# Fitting a nanobody to an acyltransferase from Egibacter rhizosphaerae

How does a binder grip a surface that is partly greasy and partly polar? This site on an acyltransferase from Egibacter rhizosphaerae has hydrophobic side chains on its strands, flanked by loops with charged groups and exposed backbone. Covering the nonpolar parts is generally favorable, but any polar group that loses its water needs a new partner.

Target sequence: MDRSARIDRGFRVRPLGMRAGGPRIHLEEGVIVGRFALFQGRGTIRFGPYSRCRANCLFDAGESISVGAYTGIADYVSVRDTDHRFERTDQLIRDQGVVTSPVEIGRDVWIGHGATILKGVTIGNGAVVAAGAVVIEDVPELGIVGGVPAKVIGYRGEGTAG

Starting nanobody: QVQLQESGGGLVQAGGSLRLSCAASGYTSGIIIMGWYRQAPGKEREFVAAISKGGKPRYADSVKGRFTISRDNAKNTVYLQMNSLKPEDTAVYYCAALDREREFGMYWGQGTQVTVSS

Backbone model:
């Protein structure tokens, strides 16, 4: 963790299983982790320079979650790279394990309040995720996505008044 | 808060046309994108069309060439002209607006039913 990184009160790290450590956390220069954030899982969580998340965010990495430089993540955002298996009907879901696929969030991204980012998603540089969106597929560079599931509804630079 | 009110839905025969309207009210100065989604029974809500404040339209592939989105910025109103309607266009059509001043919050209308009979 870079010395200039800041972690606000109520931050929690939740190890998975009986082993020490929990997630591997890398906070680069100027990172801010907001109040009551929860980092969990057995994978890697990386925040690039001058990125930040606001309050009550969840980062659950079974493999890896990366957040690019200058990216802002609003309150109550959930990012996870894991999902439960459920194909077997002769076993409880909790006993079937998980599937992981890394999440990669680019630089200069804005992720709006209450959005959900699911496993395997790549969010391109400069993208905007509208508040409350559920992102289940990749977001192109500079794309603006919204809805449940999130769909591209515009691009940055389109139709600005200046 | 932004409130969205749809109108113009109804029953139409295949090959026919309808025009939907959606008026935005409340704190509308931050709206940068307005558009339409639709949801058929038992299906997920899907994107139909969107238009930026500057007038740049975007369409789902399934409606290109048949639907035209436009907006009147003075009235904060978006229109969806739906031509050559097919039974598969039957759905509840929801107006949506993206507001940059509410940290890119997405607002939704209550929906208007469009039914296309064969």
């Amino acid at each position: 963790m870079d010395r200039s990184a800041r972690i606000d009160r109520g931050f929690r790290v939740r190890p998975l299983g009986m082993r020490a450590g929990g997630p591997r956390i890398h906070l680069e220069e100027g990172v801010i982790v907001g109040r009551f954030a929860l980092f969990q899982g057995r994978g890697t969580i990386r925040f690039g320079p001058y990125s930040r998340c606001r309050a009550n965010c969840l980062f659950d990495a079974g493999e890896s979650i990366s957040v690019g430089a200058y990216t802002g993540i609003a309150d109550y955002v959930s990012v996870r790279d894991t999902d439960h298996r459920f194909e077997r009907t002769d076993q409880l879901i909790r006993d079937q394990g998980v599937v992981t696929s890394p999440v990669e969030i680019g630089r200069d991204v804005w992720i709006g309040h209450g959005a959900t980012i699911l496993k395997g998603v790549t969010i391109g540089n400069g993208a905007v995720v509208a508040a409350g969106a559920v992102v289940i597929e990749d977001v192109p560079e500079l794309g603006i996505v919204g809805g449940v599931p999130a769909k591209v509804i515009g691009y940055r630079g389109e139709g600005t008044a200046g | 808060q932004v409130q969205l009110q749809e109108s113009g839905g109804g029953l139409v025969q295949a090959g026919g046309s309808l025009r939907l309207s959606c008026a935005a009210s409340g704190y509308t100065s931050g709206i940068i994108i307005m558009g339409w989604y639709r949801q058929a029974p038992g299906k997920e809500r899907e994107f139909v069309a969107a238009i930026s404040k500057g007038g740049k339209p975007r369409y789902a592939d399934s409606v290109k060439g048949r639907f035209t989105i436009s907006r009147d910025n003075a009235k904060n109103t978006v229109y969806l002209q739906m031509n050559s309607l097919k039974p598969e266009d039957t759905a509840v059509y929801y107006c949506a607006a993206l507001d940059r001043e509410r940290e890119f919050g997405m607002y939704w209308g209550q929906g208007t039913q469009v039914t296309v009979s064969s």

Every structure and binding effect described here is computed, not measured. Residues are numbered sequentially along each chain, without an antibody numbering scheme.

In the starting model, the binder's Ile33, Phe47, Ala50 and Leu98 gather around target Ile153. Among its recognition loops, CDR2 reaches target Glu158, while CDR3 meets target Arg54 and Trp110. Each mutant is built from and compared with the best design so far, called the reference.

## G105E

What happens when the binder's Gly105, in CDR3, becomes glutamate?

Prediction: A gain in binding, and G105E is carried forward. Like the glycine, Glu105 only grazes target Ala131, so the contacts do not explain the improvement.

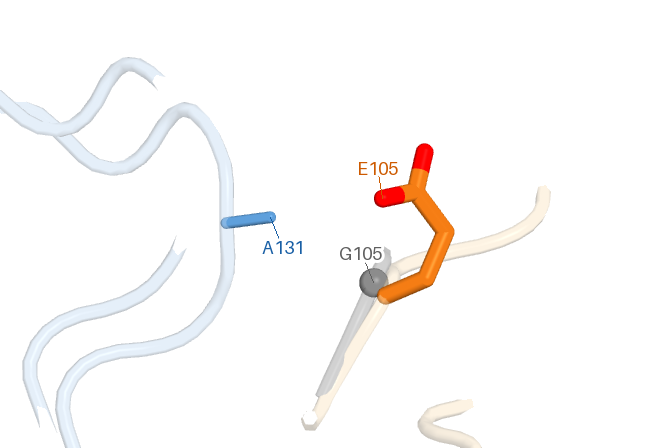
G105E beside target Ala131, with the old residue in gray, the new in orange and the target in blue. Throughout, dashed lines are the polar contacts of just the one model drawn; a bond that most other predictions lack is treated as absent in the text.

## A50D and R100E

How do acidic residues fare at binder positions 50 in CDR2 and 100 in CDR3?

Prediction: A large loss, so the reference stands. Ala50 rests against target Ile153, while Arg100 merely brushes the target's terminal residues. The mutant cannot be placed reliably. Burying aspartate against isoleucine is a plausible cost, though the two mutations are not separated.

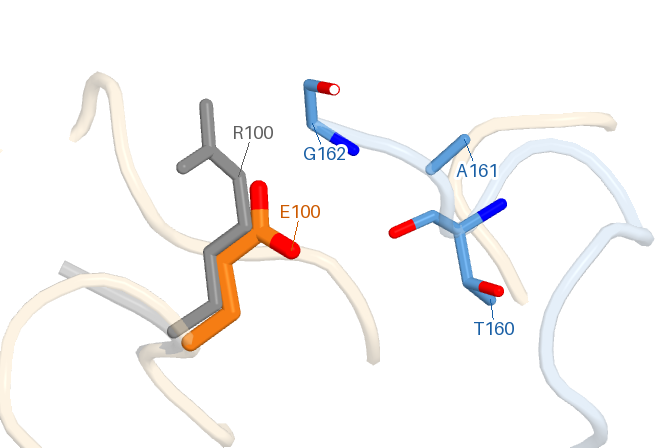
R100E, laid onto the reference pose, near target Thr160, Ala161 and Gly162.

## G54S

Does a small polar side chain at the binder's Gly54, in CDR2, make a difference?

Prediction: Essentially no change, and glycine stays. Gly54 skims target Glu158 and Gly159, whereas serine hydrogen-bonds to the Glu158 backbone. The new bond may only repay the cost of displacing water.

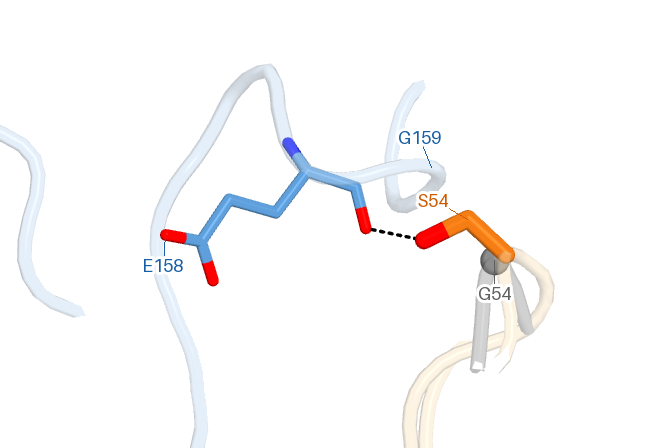
G54S with target Glu158 and Gly159.

## I33L and L98F

What if the binder's Ile33 in CDR1 and Leu98 in CDR3 stay hydrophobic but change shape?

Prediction: Binding suffers a large loss, and neither mutation is kept. Ile33 lies against target Ile144, Ile153 and Thr160, and Leu98 against target Ala130 and Ile153. No dependable arrangement emerges for the mutant, suggesting that shape matters here as well as hydrophobicity.

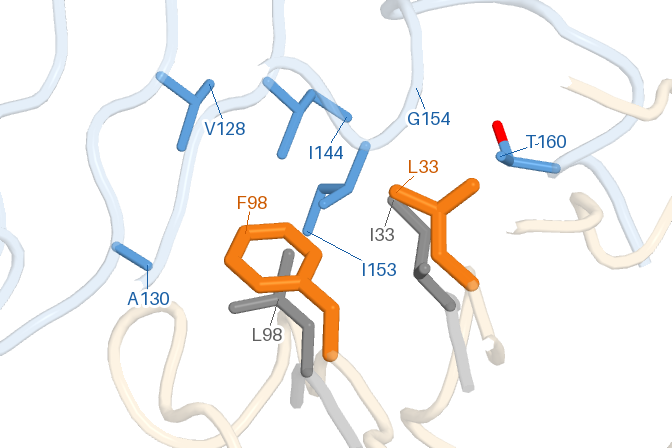
I33L and L98F among target residues including Ala130, Ile144 and Ile153.

## R100K and E103S

How does CDR3 respond to lysine at binder position 100 and serine at 103?

Prediction: The loss is large, leaving the reference unchanged. Arg100 hardly engages the target, but Glu103 forms a salt bridge with target Arg54 and leans on Trp110. The mutant's placement is uncertain. Short, neutral serine cannot supply that bridge, which makes E103S the likelier cause.

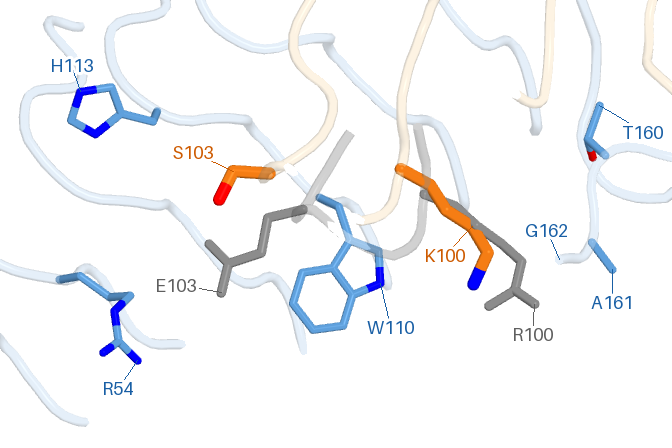
R100K and E103S with target residues including Arg54, Trp110 and Thr160.

## F104Y and E105L

What follows from giving the binder's Phe104 a hydroxyl and turning neighboring Glu105 into leucine?

Prediction: A large loss; both are dropped. Phe104 nestles against target Trp110 and Val128, and its backbone hydrogen-bonds to that of target Ala131. The mutant has no trustworthy binding geometry. A hydroxyl may suit this nonpolar spot poorly, but removing the helpful glutamate could also contribute.

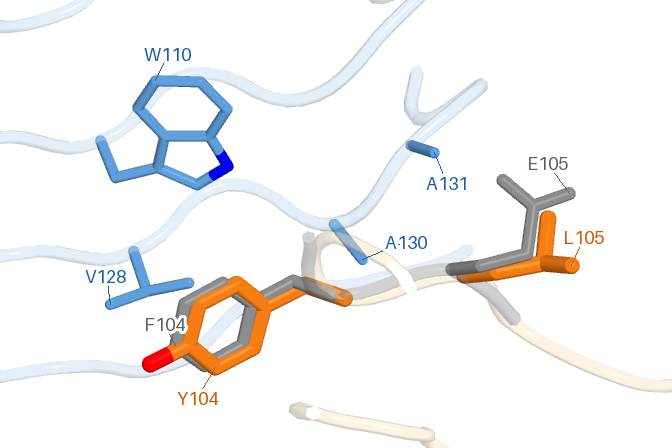
F104Y and E105L near target Trp110, Val128, Ala130 and Ala131.

## R58Y and M106V

What do tyrosine at binder position 58 in CDR2 and valine at 106 in CDR3 do together?

Prediction: They bring a loss, and the reference holds. Arg58 runs along target Ile153, Gly154 and Tyr155 and forms a salt bridge with Glu158. Tyrosine keeps that packing and adds target Val152, but offers Glu158 only a hydrogen bond. Val106 gives up methionine's contact with target Ile153 and scarcely reaches Ala130. The binder's framework Tyr37 also loses its hydrogen bond to the backbone of target Gly146, so several changes could be responsible.

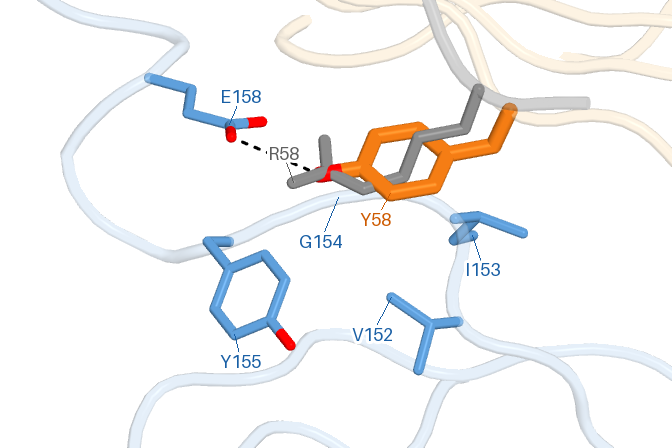
R58Y alongside target Val152 through Tyr155 and Glu158.

## I32Y and K53R

What happens with tyrosine at binder position 32 in CDR1 and arginine at 53 in CDR2?

Prediction: A gain, and both mutations join the reference. Ile32 contacts target Thr160. Tyr32 instead lies against target Ile144 and Gly159 and hydrogen-bonds to the backbone of Tyr155, Gly157, Glu158 and Gly159. A ring tipped with a hydroxyl seems well suited to this boundary between nonpolar strand and exposed backbone.

Arg53 settles against target Gly159, which lysine only brushes. Nearby, the binder's Ser52 gains contact with target Glu158, and its Gly54 forms a backbone-to-backbone hydrogen bond with the same residue. The credit belongs to the mutations as a pair.

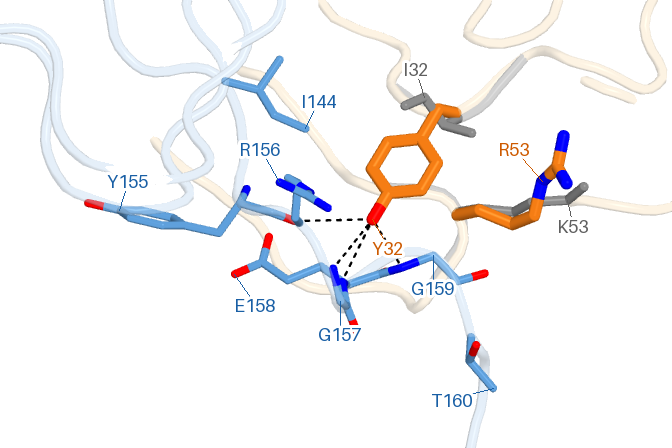
I32Y and K53R with target Ile144 and Tyr155 through Thr160.

## R58S

What is the effect of shortening the binder's Arg58 to serine?

Prediction: A large loss, so arginine remains. Arg58 covers target Gly154 and Tyr155 while pairing with Glu158, and without it the complex cannot be modelled with confidence. This single mutation shows that the position matters, probably through both reach and charge.

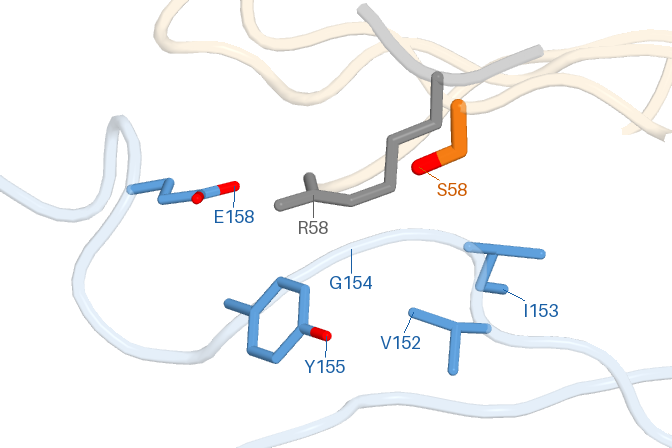
R58S beside target Val152 through Tyr155 and Glu158.

## E103Y and F104V

Can the aromatic ring move one place along CDR3, with tyrosine at binder position 103 and valine at 104?

Prediction: This pair is set aside after a large loss. Both original residues touch target Trp110, with Glu103 also bridging to target Arg54 and Phe104 reaching target Val128. The mutant's contacts are uncertain, but tyrosine lacks the negative charge and valine offers much less surface than phenylalanine.

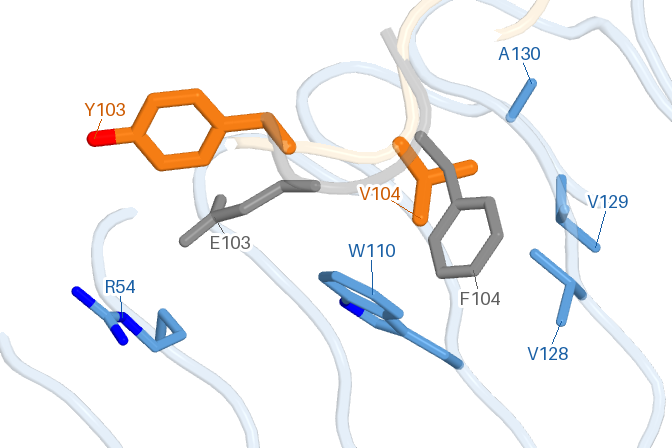
E103Y and F104V with target residues including Arg54, Trp110 and Val128.

## Y32D and K56S

How does the binder fare with aspartate at 32 in CDR1 and serine at 56 in CDR2?

Prediction: It takes a large loss, and the reference is retained. Asp32 only grazes target Gly159, giving up tyrosine's contact with Ile144 and its hydrogen bonds to the target backbone. Ser56 touches target Glu158, as lysine does. Elsewhere, the binder's Leu98 and Met106 gain contact with target Ile153, while its Arg58 slips off target Gly154. Removing tyrosine looks like the main cost, though it is not tested alone.

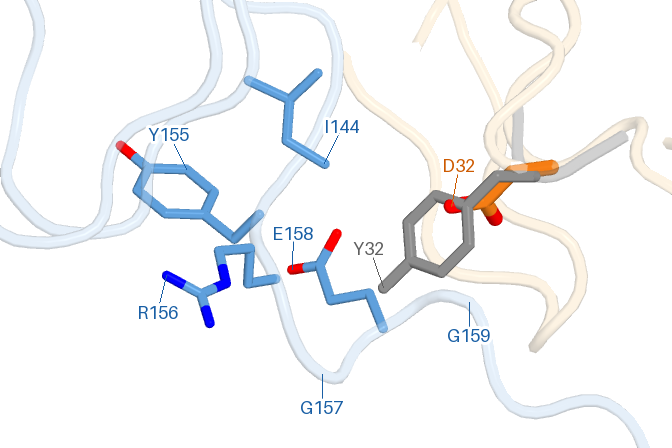
Y32D with target Ile144 and Tyr155 through Gly159.

## S52F and E105G

What if the binder's Ser52 becomes phenylalanine while Glu105 returns to glycine?

Prediction: A large loss rules out the pair. Ser52 sits against target Glu158 and hydrogen-bonds to its backbone, whereas Glu105 just skims target Ala131. The mutant finds no convincing placement. Phenylalanine has no hydroxyl and may crowd the loop, and E105G undoes an earlier gain.

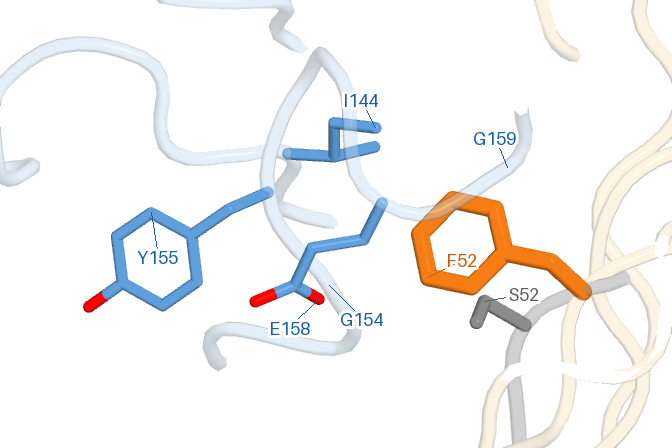
S52F near target residues including Tyr155, Glu158 and Gly159.

## S52R and G54H

How do arginine at binder position 52 and histidine at 54 suit CDR2?

Prediction: The result is a large loss, and neither is adopted. Ser52 and Gly54 both hydrogen-bond to the backbone of target Glu158. Larger residues may obstruct that close approach, although the mutant's structure is too uncertain to confirm it.

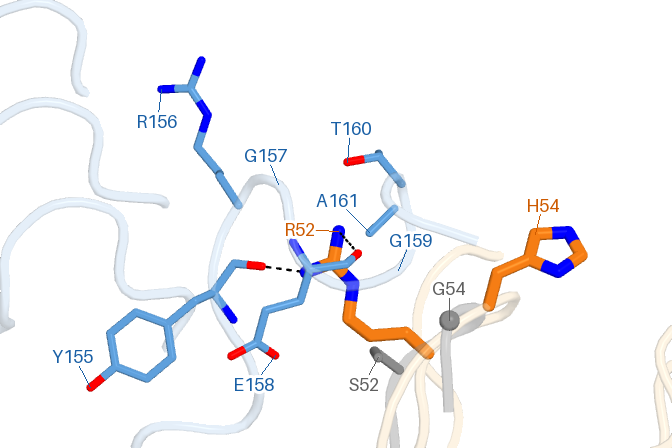
S52R and G54H along target Tyr155 through Ala161.

## S52G and G54R

What about glycine at binder position 52 and arginine at 54?

Prediction: Binding shows a large loss, so the reference stays. The binder's new Arg54 keeps the backbone bond to target Glu158, rests against that residue and adds a hydrogen bond to the Gly157 backbone. Gly52, however, loses serine's hold on Glu158, and binder Tyr32 loses its bonds to target Tyr155 and Glu158. The additions apparently fail to make up for the disturbed network.

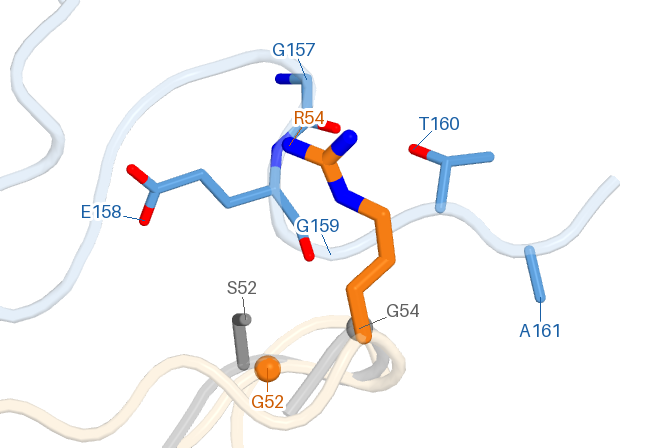
S52G and G54R with target Gly157 through Ala161.

## I33Y

How does tyrosine compare with isoleucine at binder position 33?

Prediction: A large loss, and Ile33 is kept. Isoleucine fits against target Ile144 and Ile153, while the tyrosine mutant yields no reliable complex. A longer, polar-tipped ring probably fits poorly against these aliphatic side chains, even though tyrosine is accommodated next door.

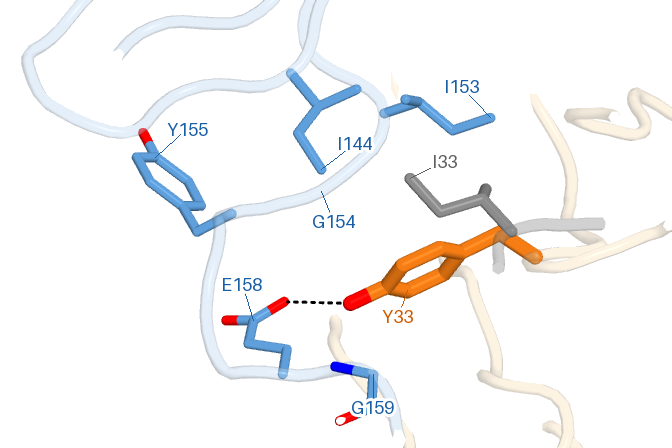
I33Y with target residues including Ile144 and Ile153.

## A50L and G54K

What comes of leucine at binder position 50 and lysine at 54?

Prediction: The pair produces a large loss and is discarded. Ala50 touches target Ile153, and Gly54 bonds to the backbone of target Glu158; the new contacts cannot be assigned with confidence. Both replacements tried at 50 are larger than alanine, hinting at limited room, but each comes with a second mutation.

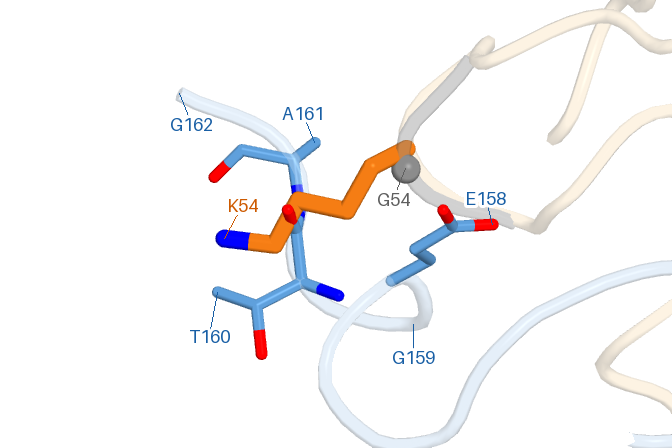
G54K, laid onto the reference pose, near target Glu158 through Gly162.

## S52T and R100A

What happens when the binder's Ser52 becomes threonine and Arg100 becomes alanine?

Prediction: A gain, and both are carried forward. Thr52 preserves serine's contact with target Glu158 and the hydrogen bond to its backbone. Neither arginine nor alanine at 100 makes a lasting target contact. Threonine's extra methyl might steady the local fit, but the contacts do not reveal which mutation helps.

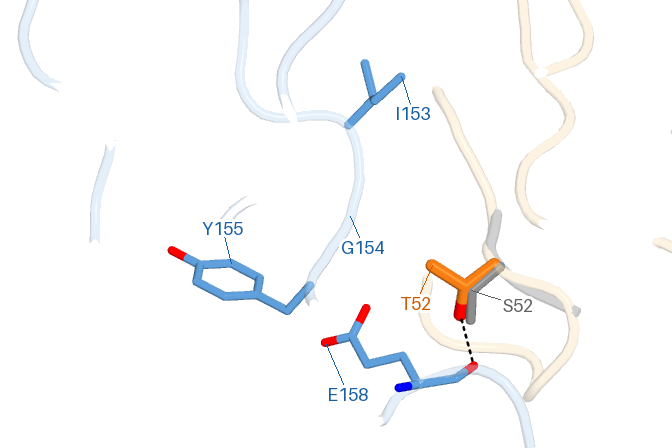
S52T with target Ile153, Gly154, Tyr155 and Glu158.

## The resulting design

The best design combines I32Y, S52T, K53R, R100A and G105E. It shows a large predicted gain over the start, with a confidently modelled interface. In this model, the binder's Glu105 lies against target His113 and hydrogen-bonds to it, and its Arg53 bonds to the backbone of target Gly159.

Final sequence: QVQLQESGGGLVQAGGSLRLSCAASGYTSGIYIMGWYRQAPGKEREFVAAITRGGKPRYADSVKGRFTISRDNAKNTVYLQMNSLKPEDTAVYYCAALDAEREFEMYWGQGTQVTVSS

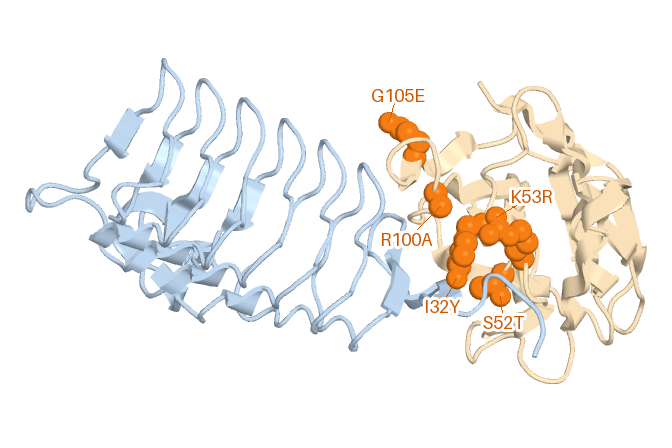
The whole final complex, with the target in pale blue, the binder in pale orange and side chains that differ from the start as orange spheres.

## What this target wants from a binder

At the hydrophobic center, the predictions favor keeping the binder's Ile33, Phe47 and small Ala50 around target Ile153, with its Tyr37 bonded to the backbone of target Gly146.

Along the target loop around Glu158, they favor well-placed polar groups on the binder: tyrosine at 32, a small hydroxyl-bearing residue at 52, and arginine at 53 and 58, the latter supplying a salt bridge. Glycine or serine suits position 54.

In CDR3, they favor glutamate at 103 for target Arg54, phenylalanine at 104 for target Trp110 and Val128, and glutamate at 105 near target His113. Binder position 100 needs no long side chain.

The clearest things to avoid are tyrosine at 33 and serine at 58, each a large predicted loss on its own. Paired mutations also argue, less directly, against enlarging 50, placing bulky residues at 52 or 54, removing the hydroxyl at 52, or replacing Tyr32, Glu103 or Phe104.